Recognition of an immunity protein 30 domain by an antibody Fv

A tryptophan on a surface loop marks this site, its broad indole ring next to an isoleucine. It belongs to the target, an immunity protein 30 domain-containing protein from Micromonosporaceae. The binder is an antibody Fv. All structures and binding outcomes described here come from computational prediction, and none is measured.

Target sequence: METLLDLARTLASDQFGEQGLAEVRNIEQEFVEVVTFAPADEIVAVLHTVIDENWIGLPVWARNLAYRIACLQRPDDVALLREAATDLRNFGPDWNDIASAMKERAESLEKNQD

Starting design: VH: QVQLQESGPGLVKPSETLSLTCTVSGFFEKKDEWHWVRQAPGKGLEWLGVIDVRGNRMYNTPFTSRLTISVDTSKNQFSLKLSSVTAADTAVYYCARGVKNIIEHWGQGTLVTVSS VL: EIVLTQSPDFQSVTPKEKVTITCRASQSVRNKLHWYQQKPDQSPKLLIKHASTLESGIPSRFSGSGSGTDFTLTINSLEAEDAATYYCQQSVQMPATFGQGTKLEIK

Predicted starting complex, target first:
């Protein structure tokens, strides 16, 4: 079984997609399975590592899934919500609704944290 | 080696969309990233965004609501559209080739003036 | 975002002199700091990547040093053709950012 980091690096590679269609689908499915059960700390560390290596390599669907799973485990983590919203906004307007919802939740939590 | 050429209208009216195309000659590799950078007259360089050959793209934060970068690999072209322009968008626009986020080769630049 | 502050903004220099230009980052950029030269009415040209690696075709009088937050571009014996504006650029995190530029003019 490959680690979440190994799978994320594979998805982010400029070589990804040159495999056969079945292999590409298998890698995507394994990423979904592994990230779904990964702890939020691991997800965030993997995201930071892979995005640092290549800003745009990791596909938007994978980033969105990973951030959302981490945020579900940490629903009151303002910093994580803001990070996720910022990352999605940088991919253009198709993701703005999701990014805005994360930002609004972060702002609500900040207002209520006393 | 690789040569880049910007093309598009040099004059755009306020509130309209600035549209530019970069034509790339020479070798086209999967590791290549295609950047847009602009320079207002007498000012420094401002990075706008990047796209790779798979269509993954990212934009500088102030532009995320107005900027679209696209690529057409069959024509060796990538393009920029910047909506709702104002005089502040008057600049020389450069397209550029990069690898691993380092911008290595620049086009000659094209001046776009936003004026009534 | 990471702010890059260059110094000086402008310098009038005599040929054959040693010139140093600095770039200070608001947070560590490790060695992912690059230098560009822009001659008047021309596009920028990459001089140095990864703080100190000289790009192919660039004269050996150019050198770079530094890591973390403090970086230096050095021209060991300035030639008249080196009159240009010099920019540093970081590639450690999005967005890519440039220093404000250092303009060198020949006395």
């Amino acid at each position: 079984m490959e680690t979440l980091l190994d799978l994320a690096r594979t998805l982010a590679s400029d070589q990804f997609g040159e495999q056969g269609l079945a292999e590409v689908r298998n890698i995507e499915q394994e990423f979904v399975e592994v990230v779904t059960f990964a702890p939020a700390d691991e997800i965030v560390a993997v995201l930071h590592t892979v995005i640092d290596e290549n800003w745009i390599g990791l596909p938007v669907w994978a980033r969105n899934l990973a951030y959302r799973i981490a945020c579900l485990q940490r629903p009151d983590d303002v910093a994580l919500l803001r990070e996720a919203a910022t990352d999605l906004r940088n991919f253009g307007p198709d993701w703005n609704d999701i990014a805005s919802a994360m930002k609004e939740r972060a702002e609500s939590l900040e207002k209520n944290q006393d | 080696q690789v040569q880049l050429q910007e093309s598009g209208p040099g004059l755009v009216k306020p509130s309209e969309t600035l549209s530019l195309t970069c034509t790339v000659s020479g070798f086209f590799e999967k590791k290549d990233e295609w950047h847009w950078v602009r320079q207002a007259p007498g000012k420094g360089l401002e990075w706008l965004g990047v796209i790779d050959v798979r269509g993954n793209r990212m934009y500088n934060t102030p532009f995320t609501s107005r900027l679209t970068i696209s690529v057409d690999t069959s024509k060796n072209q990538f393009s920029l559209k910047l909506s709702s322009v104002t005089a502040a968008d008057t600049a020389v626009y450069y397209c550029a080739r990069g690898v691993k986020n380092i911008i290595e080769h620049w086009g000659q630049g094209t001046l776009v003036t936003v004026s009534s | 975002e990471i702010v890059l502050t260059q110094s000086p903004d402008f310098q009038s220099v005599t040929p054959k002199e040693k010139v140093t230009i600095t770039c200070r980052a608001s947070q560590s950029v490790r060695n992912k700091l690059h230098w560009y030269q822009q001659k008047p009415d021309q596009s920028p040209k990459l001089l140095i990547k990864h703080a100190s690696t000289l790009e192919s075709g660039i004269p050996s009088r150019f050198s770079g040093s530094g890591s973390g937050t403090d970086f230096t571009l050095t021209i060991n014996s300035l030639e008249a053709e080196d009159a240009a504006t010099y920019y540093c650029q970081q590639s450690v995190q999005m967005p890519a950012t440039f220093g404000q530029g250092t303009k060198l003019e020949i006395k």

Binder residues are marked heavy or light and numbered sequentially along each chain, not by an antibody convention.

In the starting model, target W55 lies against heavy W47, M58 and N101 and light M94 and A96. The CDR-H2 loop covers target I56 and reaches target N90 and F91. Salt bridges join heavy K30 to target E18 and light R30 to target D52. Each trial is made on, and compared with, the best design so far, called the working design.

Trial 1. The substitution is heavy R54V in CDR-H2, where the arginine hydrogen-bonds to the backbone of target S13 and G57. Following this change, the binder is predicted to bind the target more weakly. The variant yields no reliable pose, so its contacts are unknown. Valine is short and has no side-chain donor, which suggests that the backbone bonds are missed.

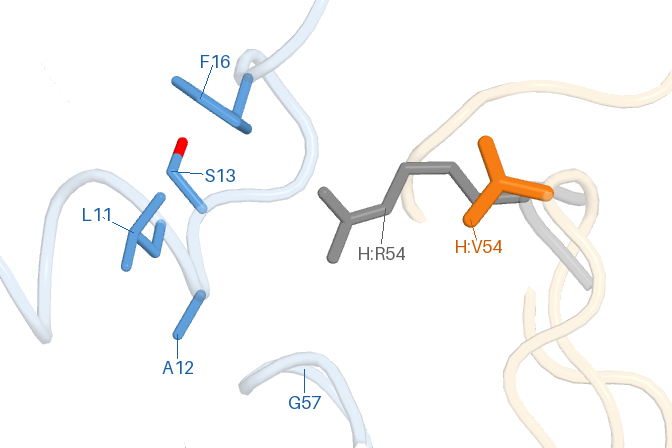
Heavy R54V is laid onto the earlier design's pose, with the old side chain gray, the new one orange, and target A12, S13 and G57 blue. These views use one predicted model apiece and draw its polar contacts as dashes; the discussion ignores those that don't recur across predictions.

Trial 2. Heavy R54F replaces the same arginine, the partner of target S13 and G57, with an aromatic residue. Under this variant, interaction with the target is expected to be disfavoured. Again the binder cannot be placed with confidence. Since neither a small nor a large hydrophobe stands in for arginine, the position probably needs its long polar reach or its charge. Arginine stays.

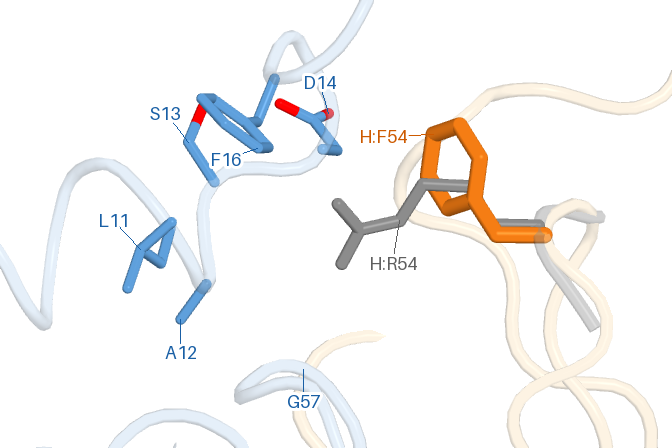
Heavy R54F is shown with target A12, S13, D14 and G57.

Trial 3. Light M94V shortens a CDR-L3 side chain that rests against target W55 and N90. If edited in this way, the binder is predicted to bind more strongly. Valine touches the same residues, so the contacts alone do not explain the gain; a compact, branched side chain may give up less freedom on binding than flexible methionine. The substitution enters the working design.

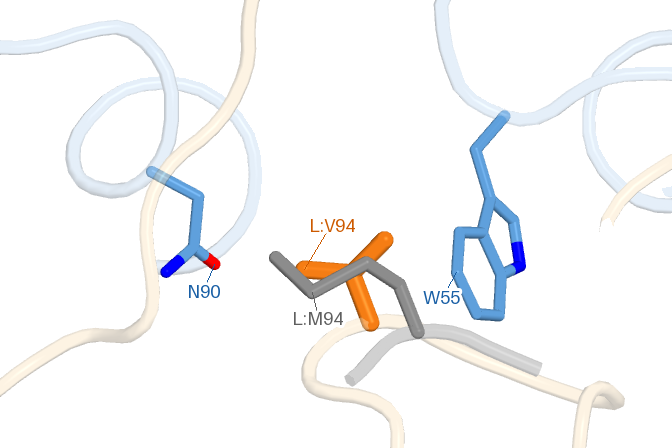
Light M94V is shown with target W55 and N90.

Trial 4. Heavy Y59F removes the hydroxyl from a CDR-H2 tyrosine that touches target G92 and hydrogen-bonds through its backbone to target N90. Computed binding after this substitution remains comparable. Phenylalanine keeps the pairing between main chains and lies against target F91 and G92. The hydroxyl appears dispensable, but with no gain the working design keeps tyrosine.

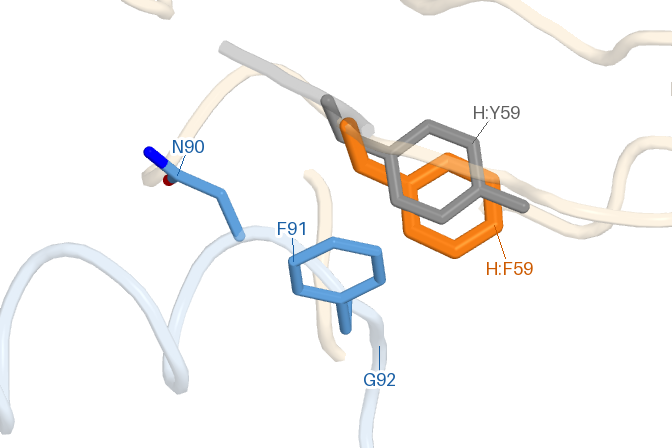
Heavy Y59F is shown with target N90, F91 and G92.

Trial 5. Heavy V50L enlarges a CDR-H2 residue in contact with target I56. With the binder so modified, its predicted affinity holds steady. Leucine reaches target W55 as well as I56, while heavy W47 loses its contact with that tryptophan. One hydrophobic contact seems to be traded for another, and valine is retained.

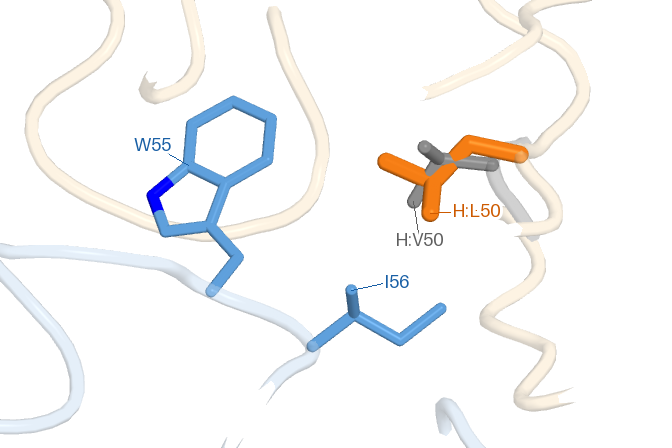
Heavy V50L is shown with target W55 and I56.

Trial 6. Heavy K31N and heavy M58Q come together. The CDR-H1 lysine bonds through its backbone to target D14, and the CDR-H2 methionine nestles among target W55, I56, N90 and F91. Following the pair, the binder is predicted to bind more weakly, and neither is kept. No dependable pose emerges. A polar amide in the methionine's largely hydrophobic surroundings is a plausible cause, but the two substitutions are not tested apart.

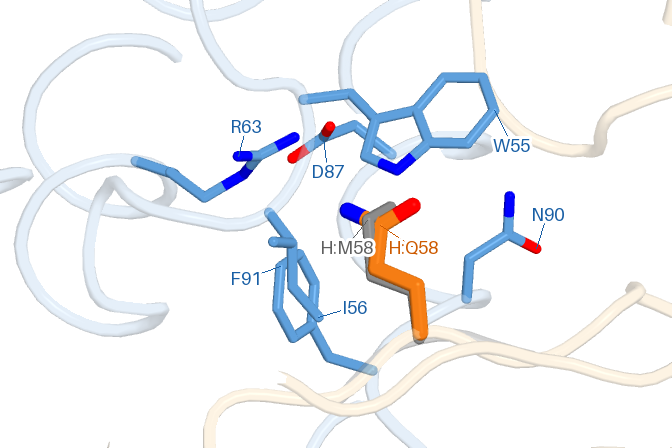
Heavy M58Q is shown with target W55, I56, N90 and F91.

Trial 7. Heavy E33Q neutralises a CDR-H1 glutamate that only grazes target N54. Under this variant, the modelled interaction is favoured. Glutamine hydrogen-bonds to target N54, although heavy K31 loses its backbone bond to target D14. The amide can donate as well as accept a hydrogen bond, and shedding a negative charge may also help at a site rich in acidic residues. The substitution is carried forward.

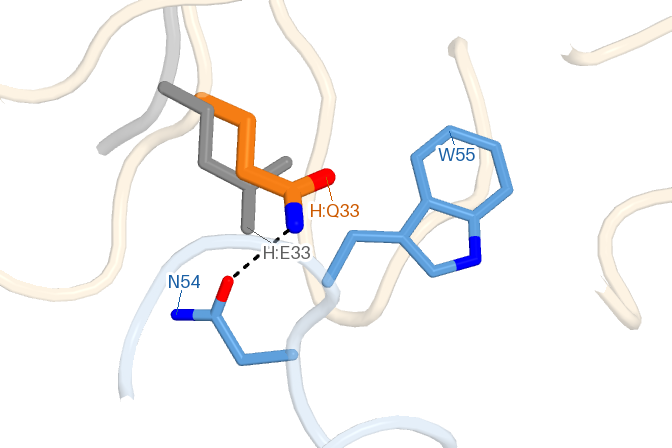
Heavy E33Q is shown with target N54 and W55.

Trial 8. Light Q93E puts a charge on a CDR-L3 residue at the fringe of target W55. If it carries this substitution, the binder is expected to bind just as strongly. Glutamate makes equally marginal contact, probably too peripheral for its charge to matter. Glutamine remains.

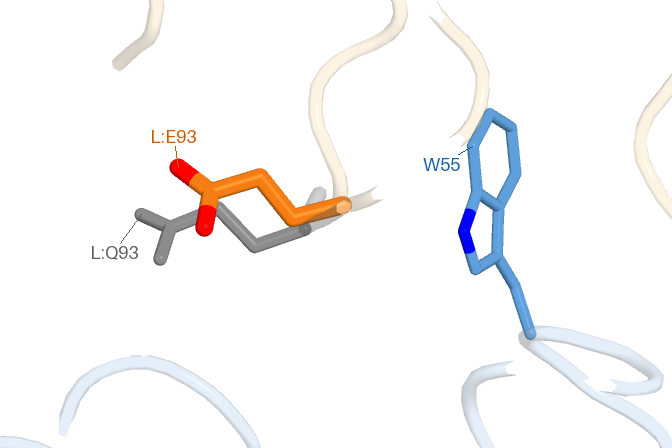
Light Q93E is shown with target W55.

Trial 9. Heavy K30S trims a CDR-H1 lysine that, in the working design, leans on target D14. Predicted binding after the change stays at about the same level. Serine preserves the contact and adds a hydrogen bond to that aspartate. The new bond may merely offset the loss of a positive charge near target D14 and E18, and the lysine is kept.

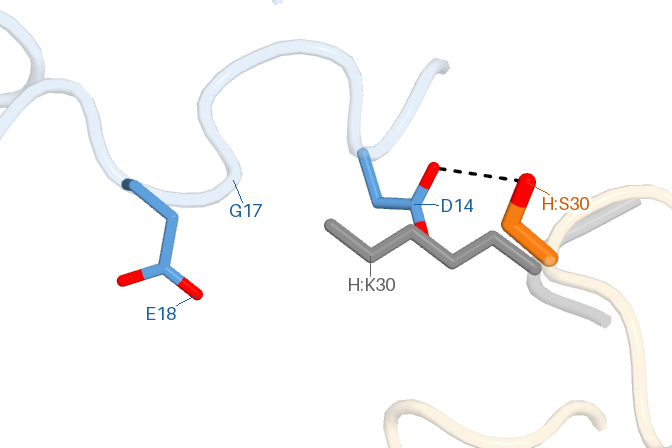
Heavy K30S is shown with target D14, G17 and E18.

Trial 10. Heavy N101P alters CDR-H3, where the asparagine hydrogen-bonds to the backbone of target I51, D52 and W55 and sits against target N54 and W55. With this modification, computed affinity falls. Proline retains only the packing against target W55. Contacts also shift elsewhere: among other changes, heavy Q33 meets target I56, while heavy M58 leaves target W55. Proline cannot donate hydrogen bonds and constrains the loop, either of which could account for the decline. Asparagine stays.

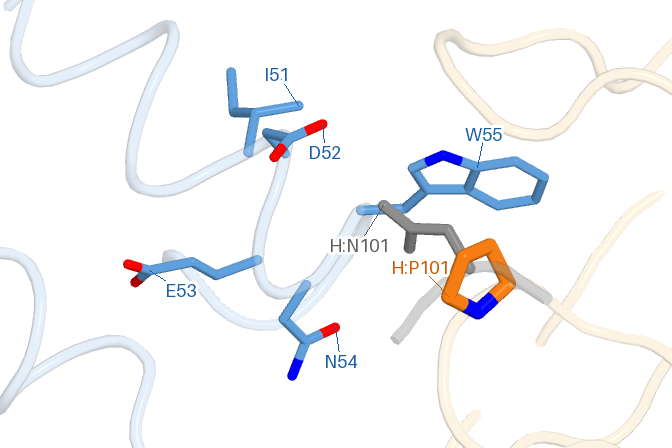
Heavy N101P is shown with target I51, D52, N54 and W55.

Trial 11. Heavy N56Y and heavy R57M change neighbours in CDR-H2. The asparagine touches target I56 and bonds to the backbone of target I56 and G57; the arginine just brushes target I56, N90 and F91. Following both substitutions, the binder is predicted to bind as strongly as before. Tyrosine lies on target I56 and P59, methionine remains peripheral, and contacts appear elsewhere, including a bond from heavy R54 to the target I56 backbone. These gains may balance the asparagine's lost bonds. Neither substitution is adopted.

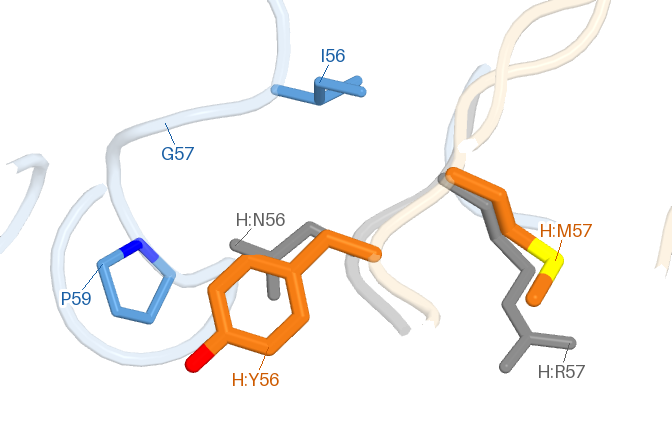
Heavy N56Y and R57M are shown with target I56, G57 and P59.

Trial 12. Heavy D52I exchanges a CDR-H2 aspartate, which abuts target I56, for a hydrophobic residue. Under this variant, the computed interaction is essentially unaffected. Isoleucine meets the same target residue, and heavy Y59 gains a backbone hydrogen bond to target N90. The position seems to tolerate either chemistry, and aspartate is left in place.

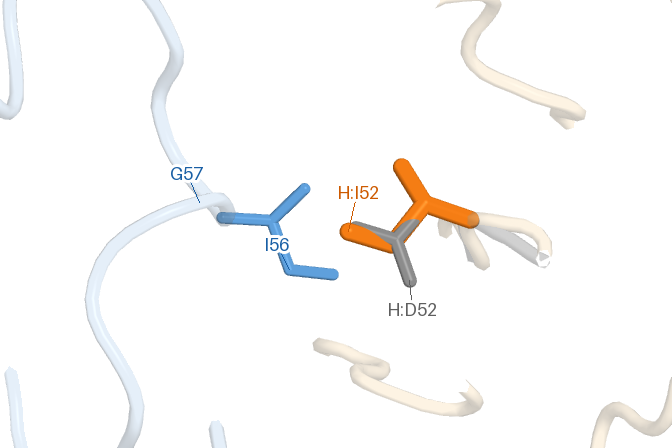
Heavy D52I is shown with target I56 and G57.

Trial 13. Heavy R57P replaces the arginine that skims target I56, N90 and F91. If proline is placed here, the binder is predicted to bind about as strongly. It makes glancing contact with target N90 and F91. Heavy N56 loses its hold on target I56 and heavy R54 its bond to target A12, while heavy K31 regains its bond to target D14. The loop apparently adjusts at little net cost, and the working design is unchanged.

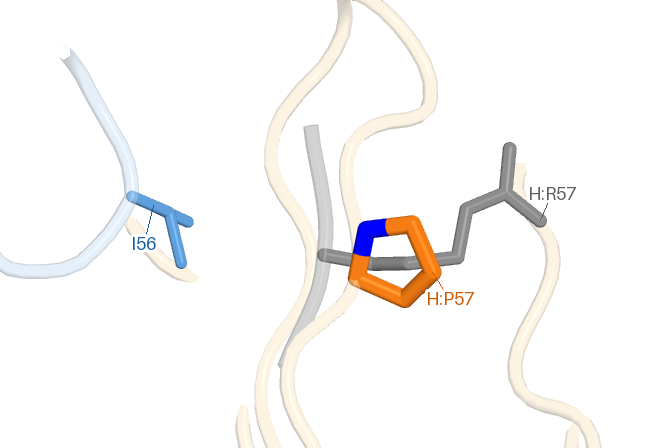
Heavy R57P is shown with target I56.

Trial 14. Heavy R57G removes the same loosely engaged side chain altogether. Modelled binding after its removal remains comparable. Glycine stays at the margin of target I56, N90 and F91. Small exchanges occur elsewhere, with light K32 reaching target D52 and heavy R54 losing its bond to target A12. The arginine side chain seems to contribute little, though glycine offers no gain and is not kept.

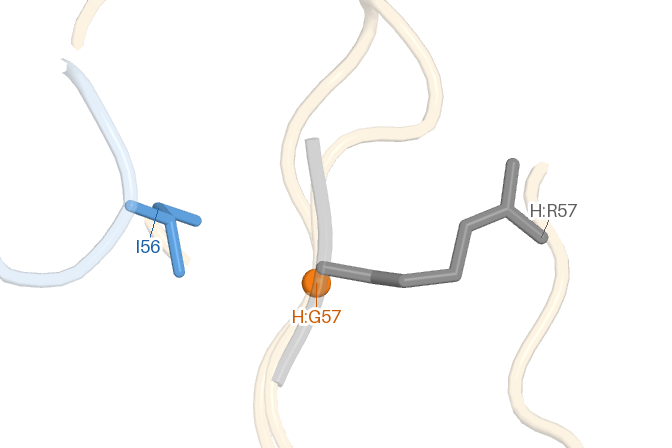
Heavy R57G is shown with target I56.

Trial 15. Heavy R57W puts a large ring where arginine scarcely meets target I56, N90 and F91. With the binder modified in this way, its expected affinity holds steady. Tryptophan settles against target F91 and G92, and light K32 again reaches target D52. The added contacts bring no evident benefit, perhaps because they lie at the exposed rim. The working design stands.

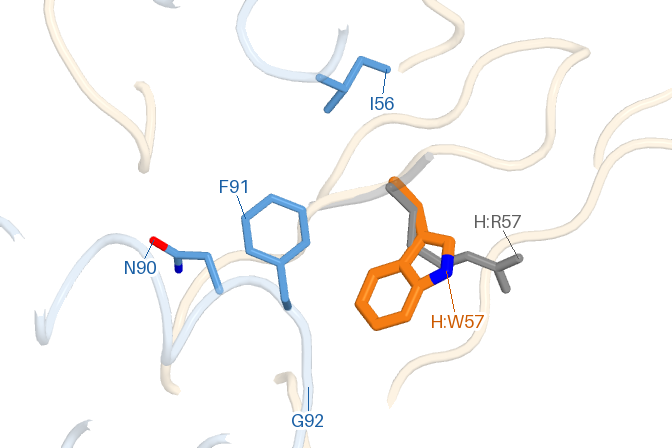
Heavy R57W is shown with target I56, N90, F91 and G92.

Trial 16. Heavy N56Q and heavy R57P replace the asparagine bonded to the backbone of target I56 and G57 and the peripheral arginine beside it. Following this pair, the binder is predicted to bind more strongly. Glutamine gives up those bonds and rests on target F91, while proline remains marginal. Heavy R54 now presses against target G57, and heavy T64 against target G92. Proline alone makes no difference in trial 13, so the gain presumably comes from glutamine or from the combination, perhaps through a reseating of the loop. Both join the working design.

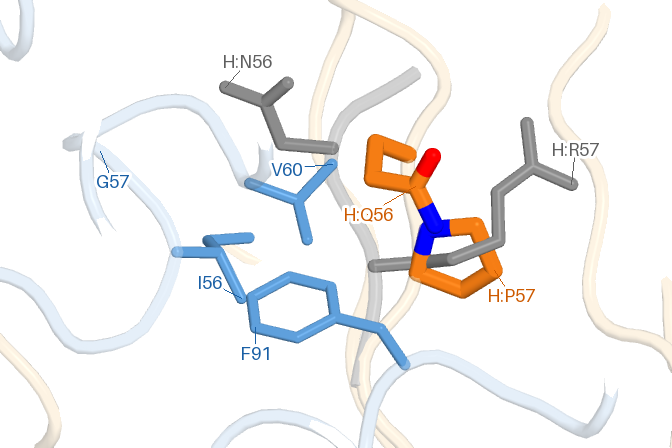
Heavy N56Q and R57P are shown with target I56, G57, V60 and F91.

Trial 17. Light V94N places an amide where valine lies against target W55 and N90. Under this variant, interaction is predicted to be strongly disfavoured. Asparagine touches and hydrogen-bonds to target N90 but no longer contacts target W55. Heavy Q56 gains bonds to the target backbone, whereas heavy R54 loses those to target A12 and S13, and heavy T64 leaves target G92. Methionine and valine both offer the indole a nonpolar surface, and the new polar bonds seem a poor replacement for it. Valine is retained.

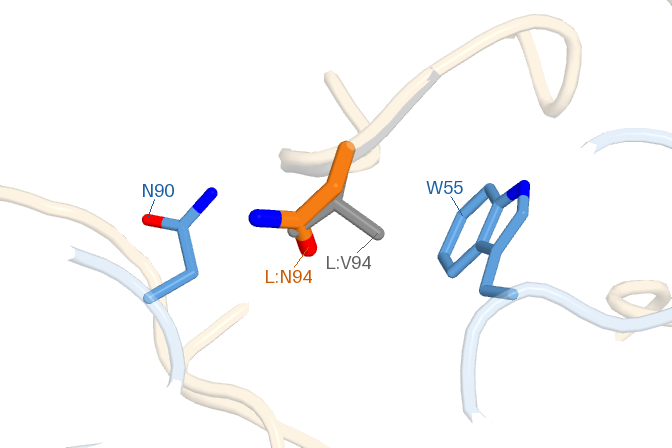
Light V94N is shown with target W55 and N90.

The best design overall is that of trial 16, which carries light M94V and heavy E33Q, N56Q and R57P. It is predicted to bind far better than the starting design, with moderate confidence in the modelled interface.

Final design: VH: QVQLQESGPGLVKPSETLSLTCTVSGFFEKKDQWHWVRQAPGKGLEWLGVIDVRGQPMYNTPFTSRLTISVDTSKNQFSLKLSSVTAADTAVYYCARGVKNIIEHWGQGTLVTVSS VL: EIVLTQSPDFQSVTPKEKVTITCRASQSVRNKLHWYQQKPDQSPKLLIKHASTLESGIPSRFSGSGSGTDFTLTINSLEAEDAATYYCQQSVQVPATFGQGTKLEIK

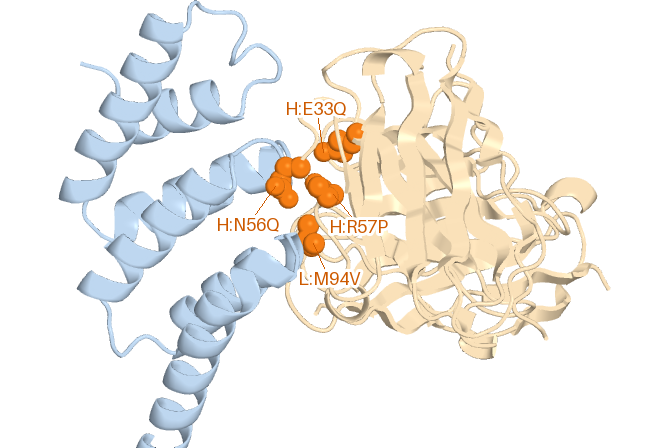
The whole final complex is shown with the target pale blue, the binder pale orange, and the side chains that differ from the start as orange spheres.

The predictions favour a binder that surrounds target W55 and I56 with nonpolar surface, supplied here by heavy W47, V50 and M58 and light V94 and A96. At light 94, compact valine does better than methionine and far better than asparagine. Around this core, they favour side chains that donate hydrogen bonds: arginine at heavy 54 and asparagine at heavy 101 for the target backbone, and neutral glutamine at heavy 33 for target N54. Toward target N90, F91 and G92, they favour glutamine at heavy 56 together with proline at heavy 57, while heavy 59 pairs through its backbone with either tyrosine or phenylalanine in place.

The single substitutions tried at heavy 30, 50, 52 and 57 and light 93 leave predicted binding much the same, even where they add contacts. The changes to avoid, on these predictions, are a hydrophobe at heavy 54, proline at heavy 101, the pairing of heavy K31N with M58Q, and above all a polar amide at light 94, beside the target's tryptophan.